# Reading a minibinder's interface with a Vibrio TusC homolog

The target is a TusC homolog from Vibrio, and the sequence used may be just one domain of the protein.

Target sequence: MSKIAFVFRSHPHSTACGREGLDALLAASAYSEELQVFFLGNGVTQLISGQDTTGIYSRDYLPAFRLMELYDIENVLICQSSMQEYGLSPDDLLIQGVILPRAEIGARLSECHKVITF

The site centres on a helical stretch of the target where P63, A64, L67, L70 and Y71 offer nonpolar surface beside the charged R66 and E69. Another helical stretch contributes R19, L22, D23 and L26, and loops add R59, D60, Y61 and D72. The binder is a helical minibinder of 93 residues.

Starting design: SIRAELRRVLEKIDRRLDRLERIVDRGYRRYADEADEVGRAYRRTRAAVVDSYLDNPRRYTDRQVERAFRRLVRAVRAFFRLERRVLREVRNQ

Computed backbone of the complex, before any changes:
């Protein structure tokens, strides 16, 4: 089974990268192979609810993350170390995912045939 | 665009729900009440998102649109859970 990893590393104020990643993910899901979504580094800050009313809460940006949840993507993976670095708890996040240690994130990435980073 | 992708996703879910309803009707009627319930919830919340985000966006605040999306996501997840249960039984028959 061919797994494709979509890795979000960019800070939300780099909106072009986050938006491009989300657009690519949505397009790939239409032709769907097995998709794996990762939030690492600064990318975890894209998931923060209620913190910033610019960019992130625009009419198009926030619904785009909700749209991702409609694609039945079983594996939304979030780096525990990155969350700790930014002082985030699971309750701070807009979406649910599986929070994993960095080593497990690495193992999951190594299982993927293709890795696309944003 | 996000709007085009939403239409595509909703059409895909529509087809999956139609398939599930046919499976239930043809031999898995013990799921009939649950399929009716998730189907109604999906169609209602789908209509709310289409109205507030696609057809009449000027009539709704961002908060109302986000609430409509959250409700749709809940309904779709309930449908996915039922779909997996039914299809697993089909495979085991």
């Amino acid at each position: 089974m061919s797994k494709i990893a979509f890795v979000f590393r960019s800070h939300p104020h780099s909106t072009a990268c986050g938006r491009e990643g989300l657009d690519a993910l949505l397009a790939a899901s239409a032709y769907s192979e097995e998709l794996q979504v990762f939030f690492l580094g600064n990318g975890v800050t894209q998931l923060i609810s209620g913190q910033d009313t610019t960019g992130i809460y625009s009419r198009d940006y926030l619904p785009a993350f909700r749209l991702m949840e409609l694609y039945d993507i079983e594996n939304v993976l979030i780096c525990q170390s990155s969350m700790q670095e930014y002082g985030l708890s699971p309750d701070d996040l807009l979406i649910q995912g599986v929070i994993l240690p960095r080593a497990e994130i690495g193992a999951r990435l190594s299982e993927c045939h293709k890795v696309i980073t944003f | 665009s996000i709007r085009a992708e939403l239409r595509r996703v909703l059409e895909k879910i529509d087809r999956r729900l139609d398939r599930l309803e046919r499976i239930v009707d043809r031999g898995y009627r013990r799921y009939a009440d649950e399929a009716d319930e998730v189907g109604r919830a999906y169609r209602r919340t789908r209509a709310a998102v289409v109205d507030s985000y696609l057809d009449n966006p000027r009539r709704y605040t961002d908060r109302q649109v986000e609430r409509a999306f959250r409700r749709l996501v809940r309904a779709v997840r309930a449908f996915f859970r039922l779909e997996r249960r039914v299809l697993r039984e089909v495979r085991n028959q």

Nothing here was tested at the bench: every structure and every effect on binding is a model's prediction. Each candidate is made from the running best and compared with it.

## The charged rim

Problem: What does E66D, which shortens an acidic side chain on binder helix 3, do to the starting design?

Solution: Predicted affinity rises, and this candidate becomes the running best. Like glutamate, aspartate touches target L62 and forms a salt bridge with target R66. Elsewhere, binder E5 loses a hydrogen bond to target Y71 and nears the like-charged target D23, while binder F80 leaves target L70. These contacts do not explain the gain.

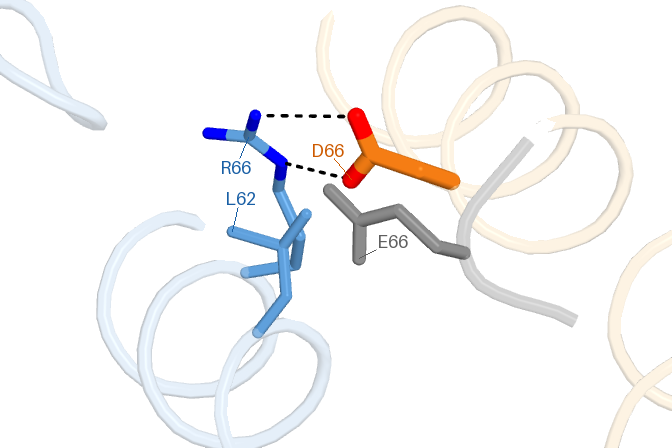
E66D beside target L62 and R66, with the old side chain gray, the new one orange and target residues blue. These views use one predicted model apiece and draw its polar contacts as dashes; the text goes by what most predictions agree on, which may be fewer bonds.

Problem: How does the binder fare with R3E on helix 1 and F80K on helix 3 together?

Solution: It is predicted to bind far better, and both mutations are carried forward. The pose shifts. Binder position 3 trades a salt bridge with target D60 for one with target R19. Where F80 lay against target D72, lysine forms a salt bridge with it and donates a hydrogen bond to the backbone of target E69. Binder S1 and I2 also reach target D23, though binder R16 loses its bridge to target D72. Both new charges find opposite partners, which plausibly helps, but neither mutation can be credited alone.

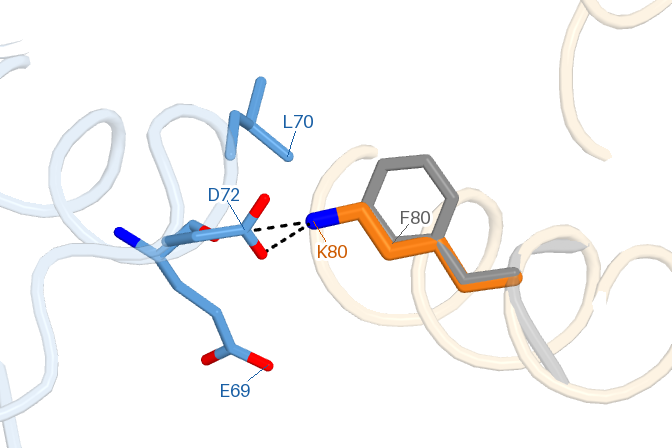
F80K near target E69, L70 and D72, with the old binder laid onto the new pose.

## Helix 1 along the nonpolar surface

Problem: What follows from V9I, which adds one carbon to a side chain on binder helix 1?

Solution: The mutation is predicted to be advantageous and joins the running best. Isoleucine rests against target L70 and Y71, just as valine does. With the partners unchanged, the likely explanation is that the larger side chain fills this hydrophobic space more completely.

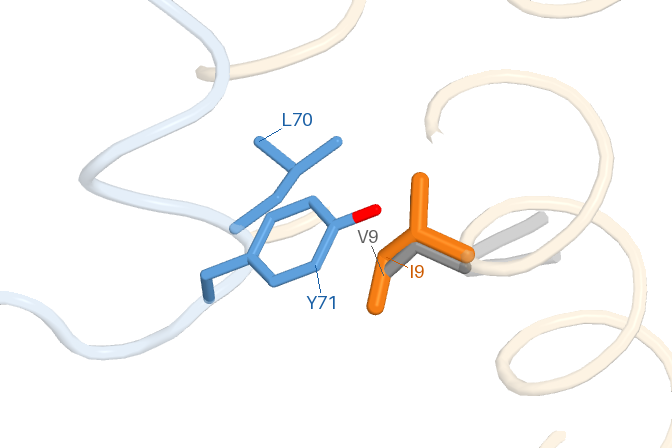
V9I against target L70 and Y71.

Problem: Next door, what happens when R8Y puts an aromatic ring on the binder?

Solution: Predicted affinity falls sharply, so R8 stays. Arginine only grazes target L26, A30 and Y71, whereas tyrosine settles against Y71. However, binder S1 loses its backbone hydrogen bond to target D23, and binder I2 moves from target R19 and L22 toward D60, A64 and L67. The new contact may cost the start of the helix its seating.

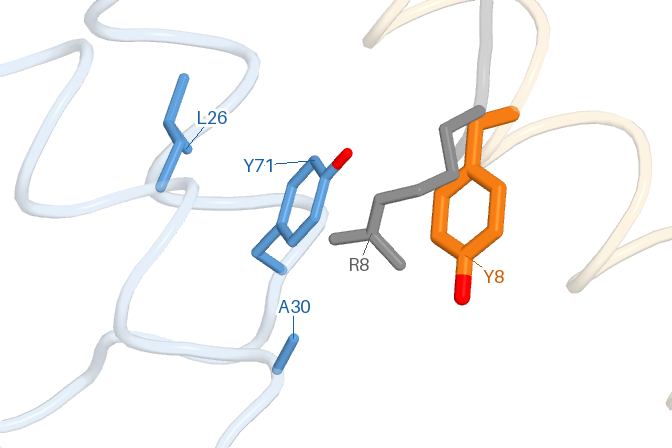
R8Y with target L26, A30 and Y71.

## Helix 3 beside the target's loop

Problem: Does it matter which positive side chain the binder carries at position 63, as R63K asks?

Solution: The swap is predicted to be tolerated, with essentially no change, and the running best keeps arginine. Either residue lies against target G50, so arginine's guanidinium group seems to offer nothing special here.

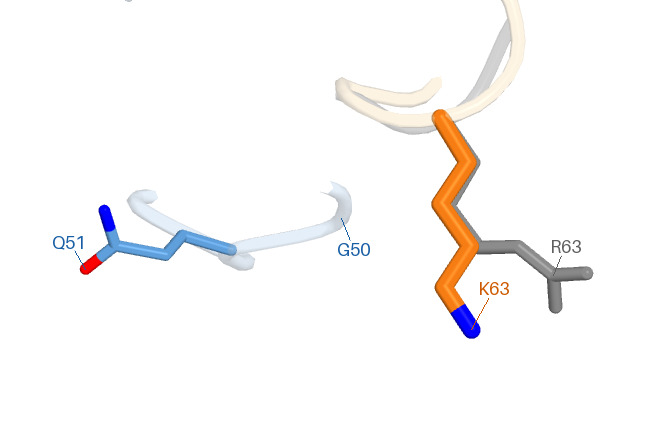
R63K near target G50 and Q51.

Problem: What if R63Q removes that binder charge altogether?

Solution: Predicted affinity again stays level, and the mutation is not kept. Glutamine gives up target G50 and merely brushes target Q51. Taken with the lysine result, this suggests that neither the charge nor the G50 contact contributes much.

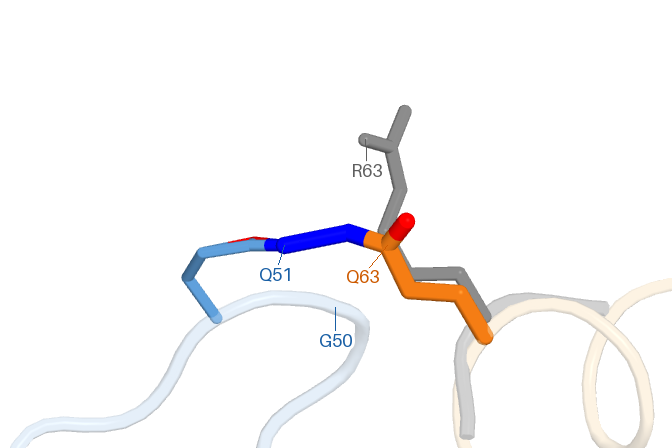
R63Q near target G50 and Q51.

## Helix 3 across the central patch

Problem: How does F69I, exchanging a ring for a branched chain on binder helix 3, compare?

Solution: It comes out behind in the prediction and is dropped. Phenylalanine spans target P63, A64, R66 and L67, while isoleucine reaches only P63 and R66. Binder D62 also approaches the like-charged target D52. Isoleucine probably cannot reproduce the fit of a broad, flat ring.

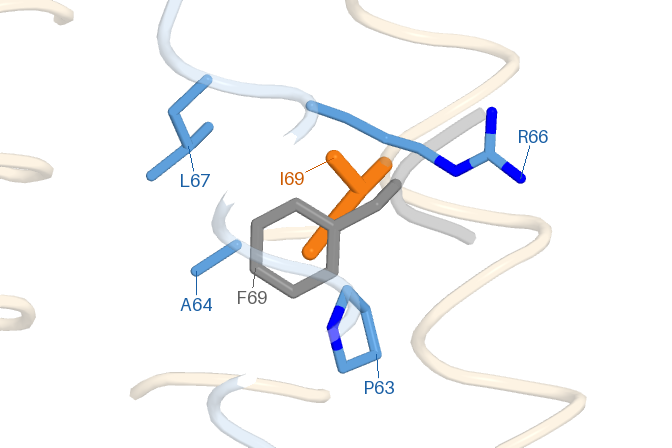
F69I with target P63, A64, R66 and L67.

Problem: One turn along the binder helix, what is the effect of L72R?

Solution: It is predicted to be very damaging, so leucine remains. Leucine sits against target L70, but arginine finds no stable partner, and binder K80 loses its hydrogen bond to the backbone of target E69. A long, charged side chain appears to be a poor substitute for snug contact between two leucines.

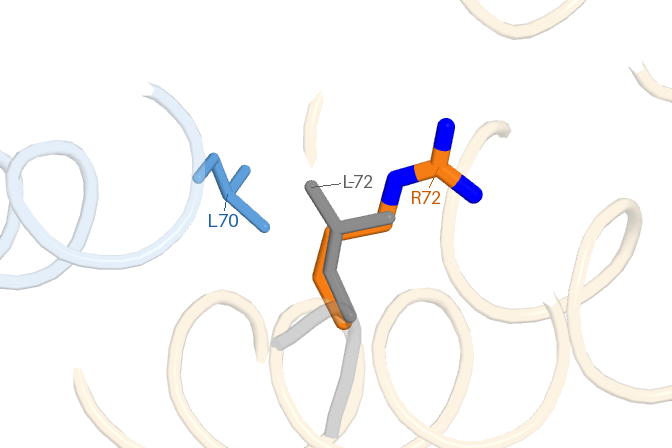
L72R beside target L70.

Problem: Valine and leucine are both nonpolar, so how does V65L on binder helix 3 turn out?

Solution: Predicted affinity is lower, and the running best stands. Valine nestles against target P63, whereas leucine loses that contact and only skims target R59. Binder I2 also parts from target Y61. The space beside the proline seems to suit the shorter side chain.

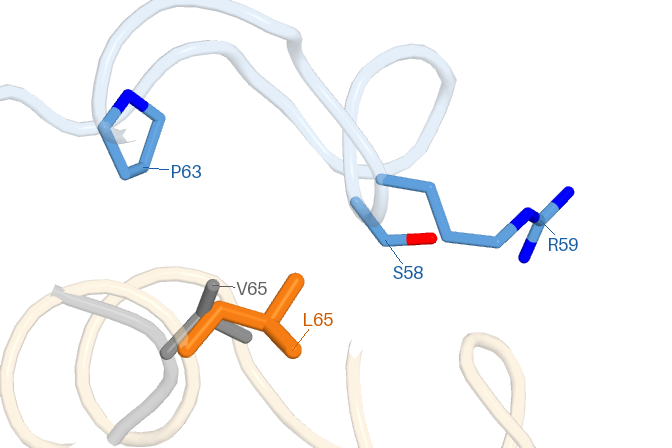
V65L near target S58, R59 and P63.

## Both flanks of the central patch

Problem: What happens when E5A trims a glutamate on binder helix 1 to a methyl group?

Solution: The mutation is predicted to be tolerated, bringing no clear change, and is not adopted. Alanine retains contact with target L26 and the backbone hydrogen bond to target Y71. It gives up target A27 and a second hydrogen bond to Y71, and binder K80 loses its bond to target E69. It also removes a negative charge near target D23, so relieved repulsion may offset the losses.

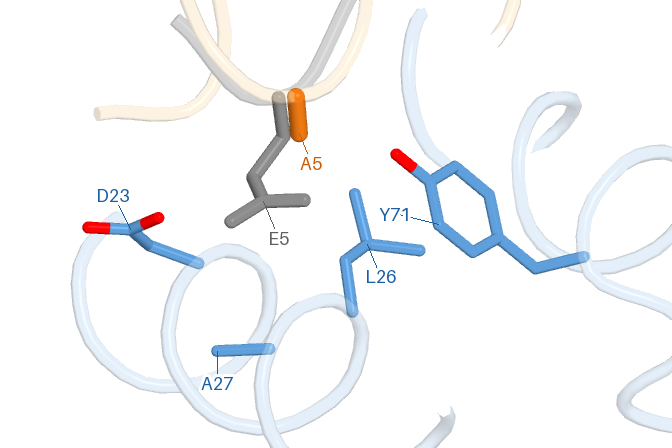
E5A with target D23, L26, A27 and Y71.

Problem: What comes of combining E5V on binder helix 1 with D66Y on helix 3?

Solution: The pair comes out far behind in the prediction and is discarded. The model cannot place this binder reliably, so there are no new contacts to read. Valine removes the carboxylate near target Y71, and tyrosine cannot replace aspartate's salt bridge to target R66. The alanine result shows that position 5 can spare its charge, but valine is bulkier and less suited to helices, so either mutation could be responsible.

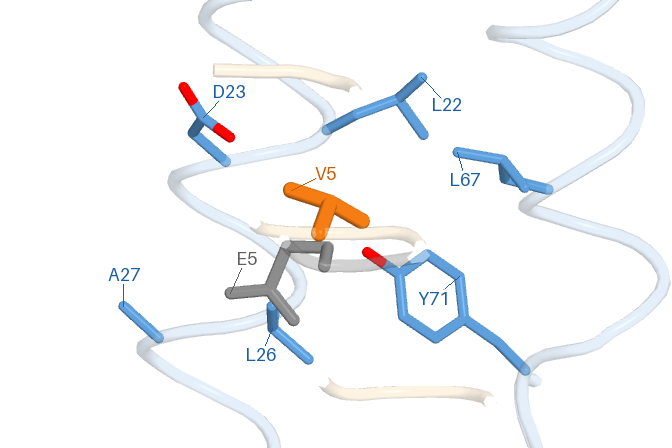
E5V with target L22, D23, L26, A27, L67 and Y71.

Problem: How do two new binder leucines, R8L on helix 1 and V73L on helix 3, perform?

Solution: The candidate is predicted to bind much worse, and neither is kept. L8 loses even arginine's faint touch on the target, while L73 meets the same target residues as valine: R66, E69 and L70. Nearby, binder D66 leaves target P63 and binder F69 leaves target A64. Extra bulk at 73 might disturb these neighbours, but its effect cannot be separated from that of R8L.

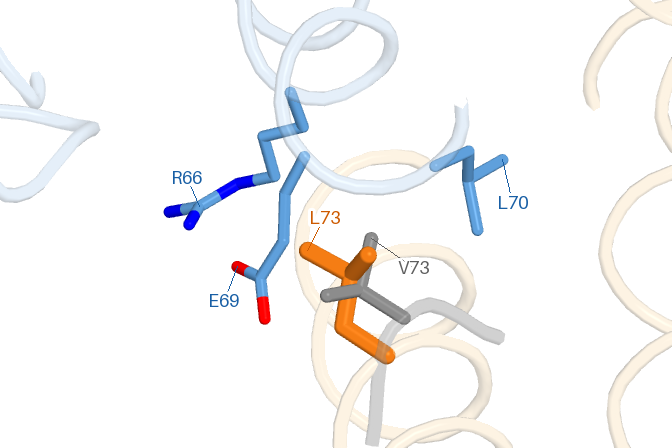
V73L against target R66, E69 and L70.

Problem: What if D66E restores the binder's original glutamate while L72Y adds a ring?

Solution: Predicted affinity is far lower, and the running best is unchanged. Glutamate keeps the salt bridge to target R66 but lacks aspartate's contact with target P63. Tyrosine still touches target L70. On helix 1, binder S1 loses target D23, and binder I2 loses target R19 and L22. The earlier preference for aspartate suggests that D66E contributes, though tyrosine's share is unknown.

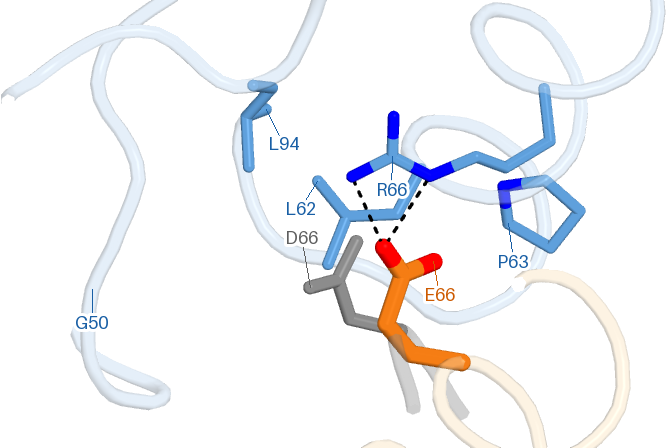
D66E with target G50, L62, P63, R66 and L94.

Problem: What does F69M, a flexible nonpolar chain in place of the binder's ring, do?

Solution: Predicted affinity falls steeply, so F69 stays. Methionine reaches the same target residues, P63, A64, R66 and L67, so the contacts alone do not account for the drop. Since isoleucine also falls short, the ring's shape and rigidity probably matter more than hydrophobicity alone.

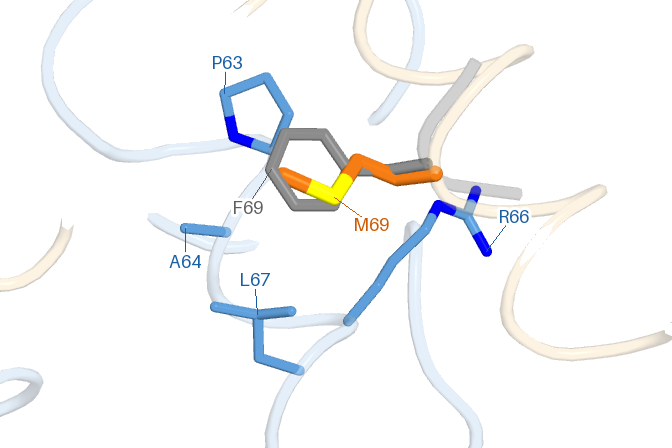
F69M with target P63, A64, R66 and L67.

## The outskirts of the interface

Problem: How does the binder respond to I13W, a much larger side chain on helix 1?

Solution: It is predicted to bind about equally well, and isoleucine is retained. Tryptophan keeps contact with target L70 and adds a hydrogen bond to its backbone, while binder K80 loses its bond to the backbone of target E69. There appears to be room here, and the two changes may cancel.

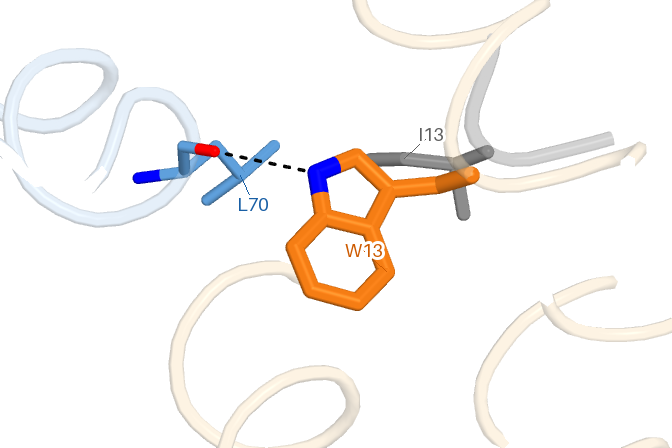
I13W beside target L70.

Problem: On binder helix 2, what does Y53V do?

Solution: The mutation is predicted to be severely damaging and is left out. Tyrosine leans on target Y61, but valine makes no lasting contact. Helix 1 also rearranges: binder S1 loses target D23, and binder I2 moves from target R19 and L22 to A64 and L67. The tyrosine may therefore help hold the wider pose.

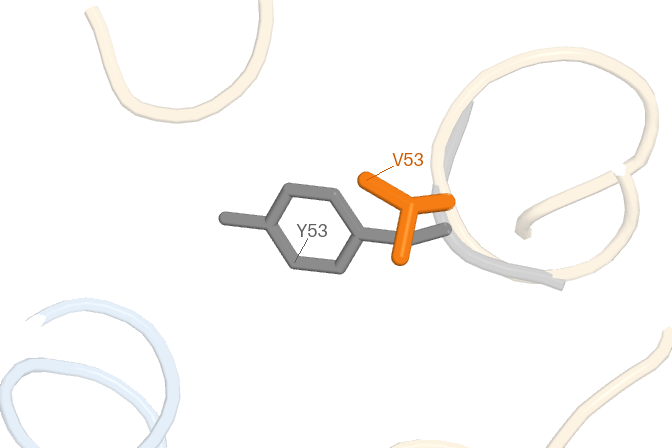
Y53V, with the old binder laid onto the new pose and no target residue close enough to be drawn.

## What the target asks of a binder

The overall best is the V9I candidate, which also carries E66D, R3E and F80K. It is predicted to bind far better than the starting design, with a confidently modelled interface.

Final design: SIEAELRRILEKIDRRLDRLERIVDRGYRRYADEADEVGRAYRRTRAAVVDSYLDNPRRYTDRQVDRAFRRLVRAVRAFKRLERRVLREVRNQ

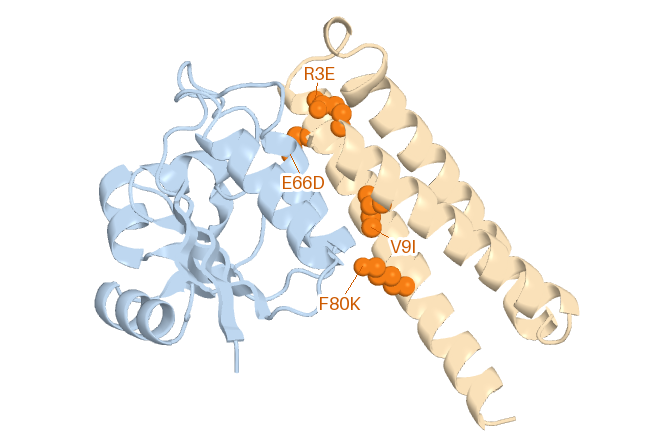
The whole final complex, with the target pale blue, the binder pale orange and side chains that differ from the start as orange spheres.

The predictions favor a closely fitted nonpolar centre. Binder F69 lays a ring across target P63, A64, R66 and L67, and binder V65 supplies a short side chain beside P63. Binder I9 covers target L70 and Y71, with binder L72, V73 and V76 also gathering around L70. Binder Y53 provides an aromatic partner for target Y61.

Around that centre, they favor complementary charges: a short acid at binder 66 for target R66 and, tested only together, an acid at binder 3 for target R19 and a lysine at binder 80 for target D72. Binder positions 5, 13 and 63 accept the single mutations tried without predicted gain.

The predictions argue against trading the rings at binder 53 or 69 for the nonaromatic residues tried, lengthening V65, or placing arginine at 72 or tyrosine at 8. Several of the weakest predicted candidates also pull the binder's first residues away from target R19, L22 and D23, so that seating looks worth preserving.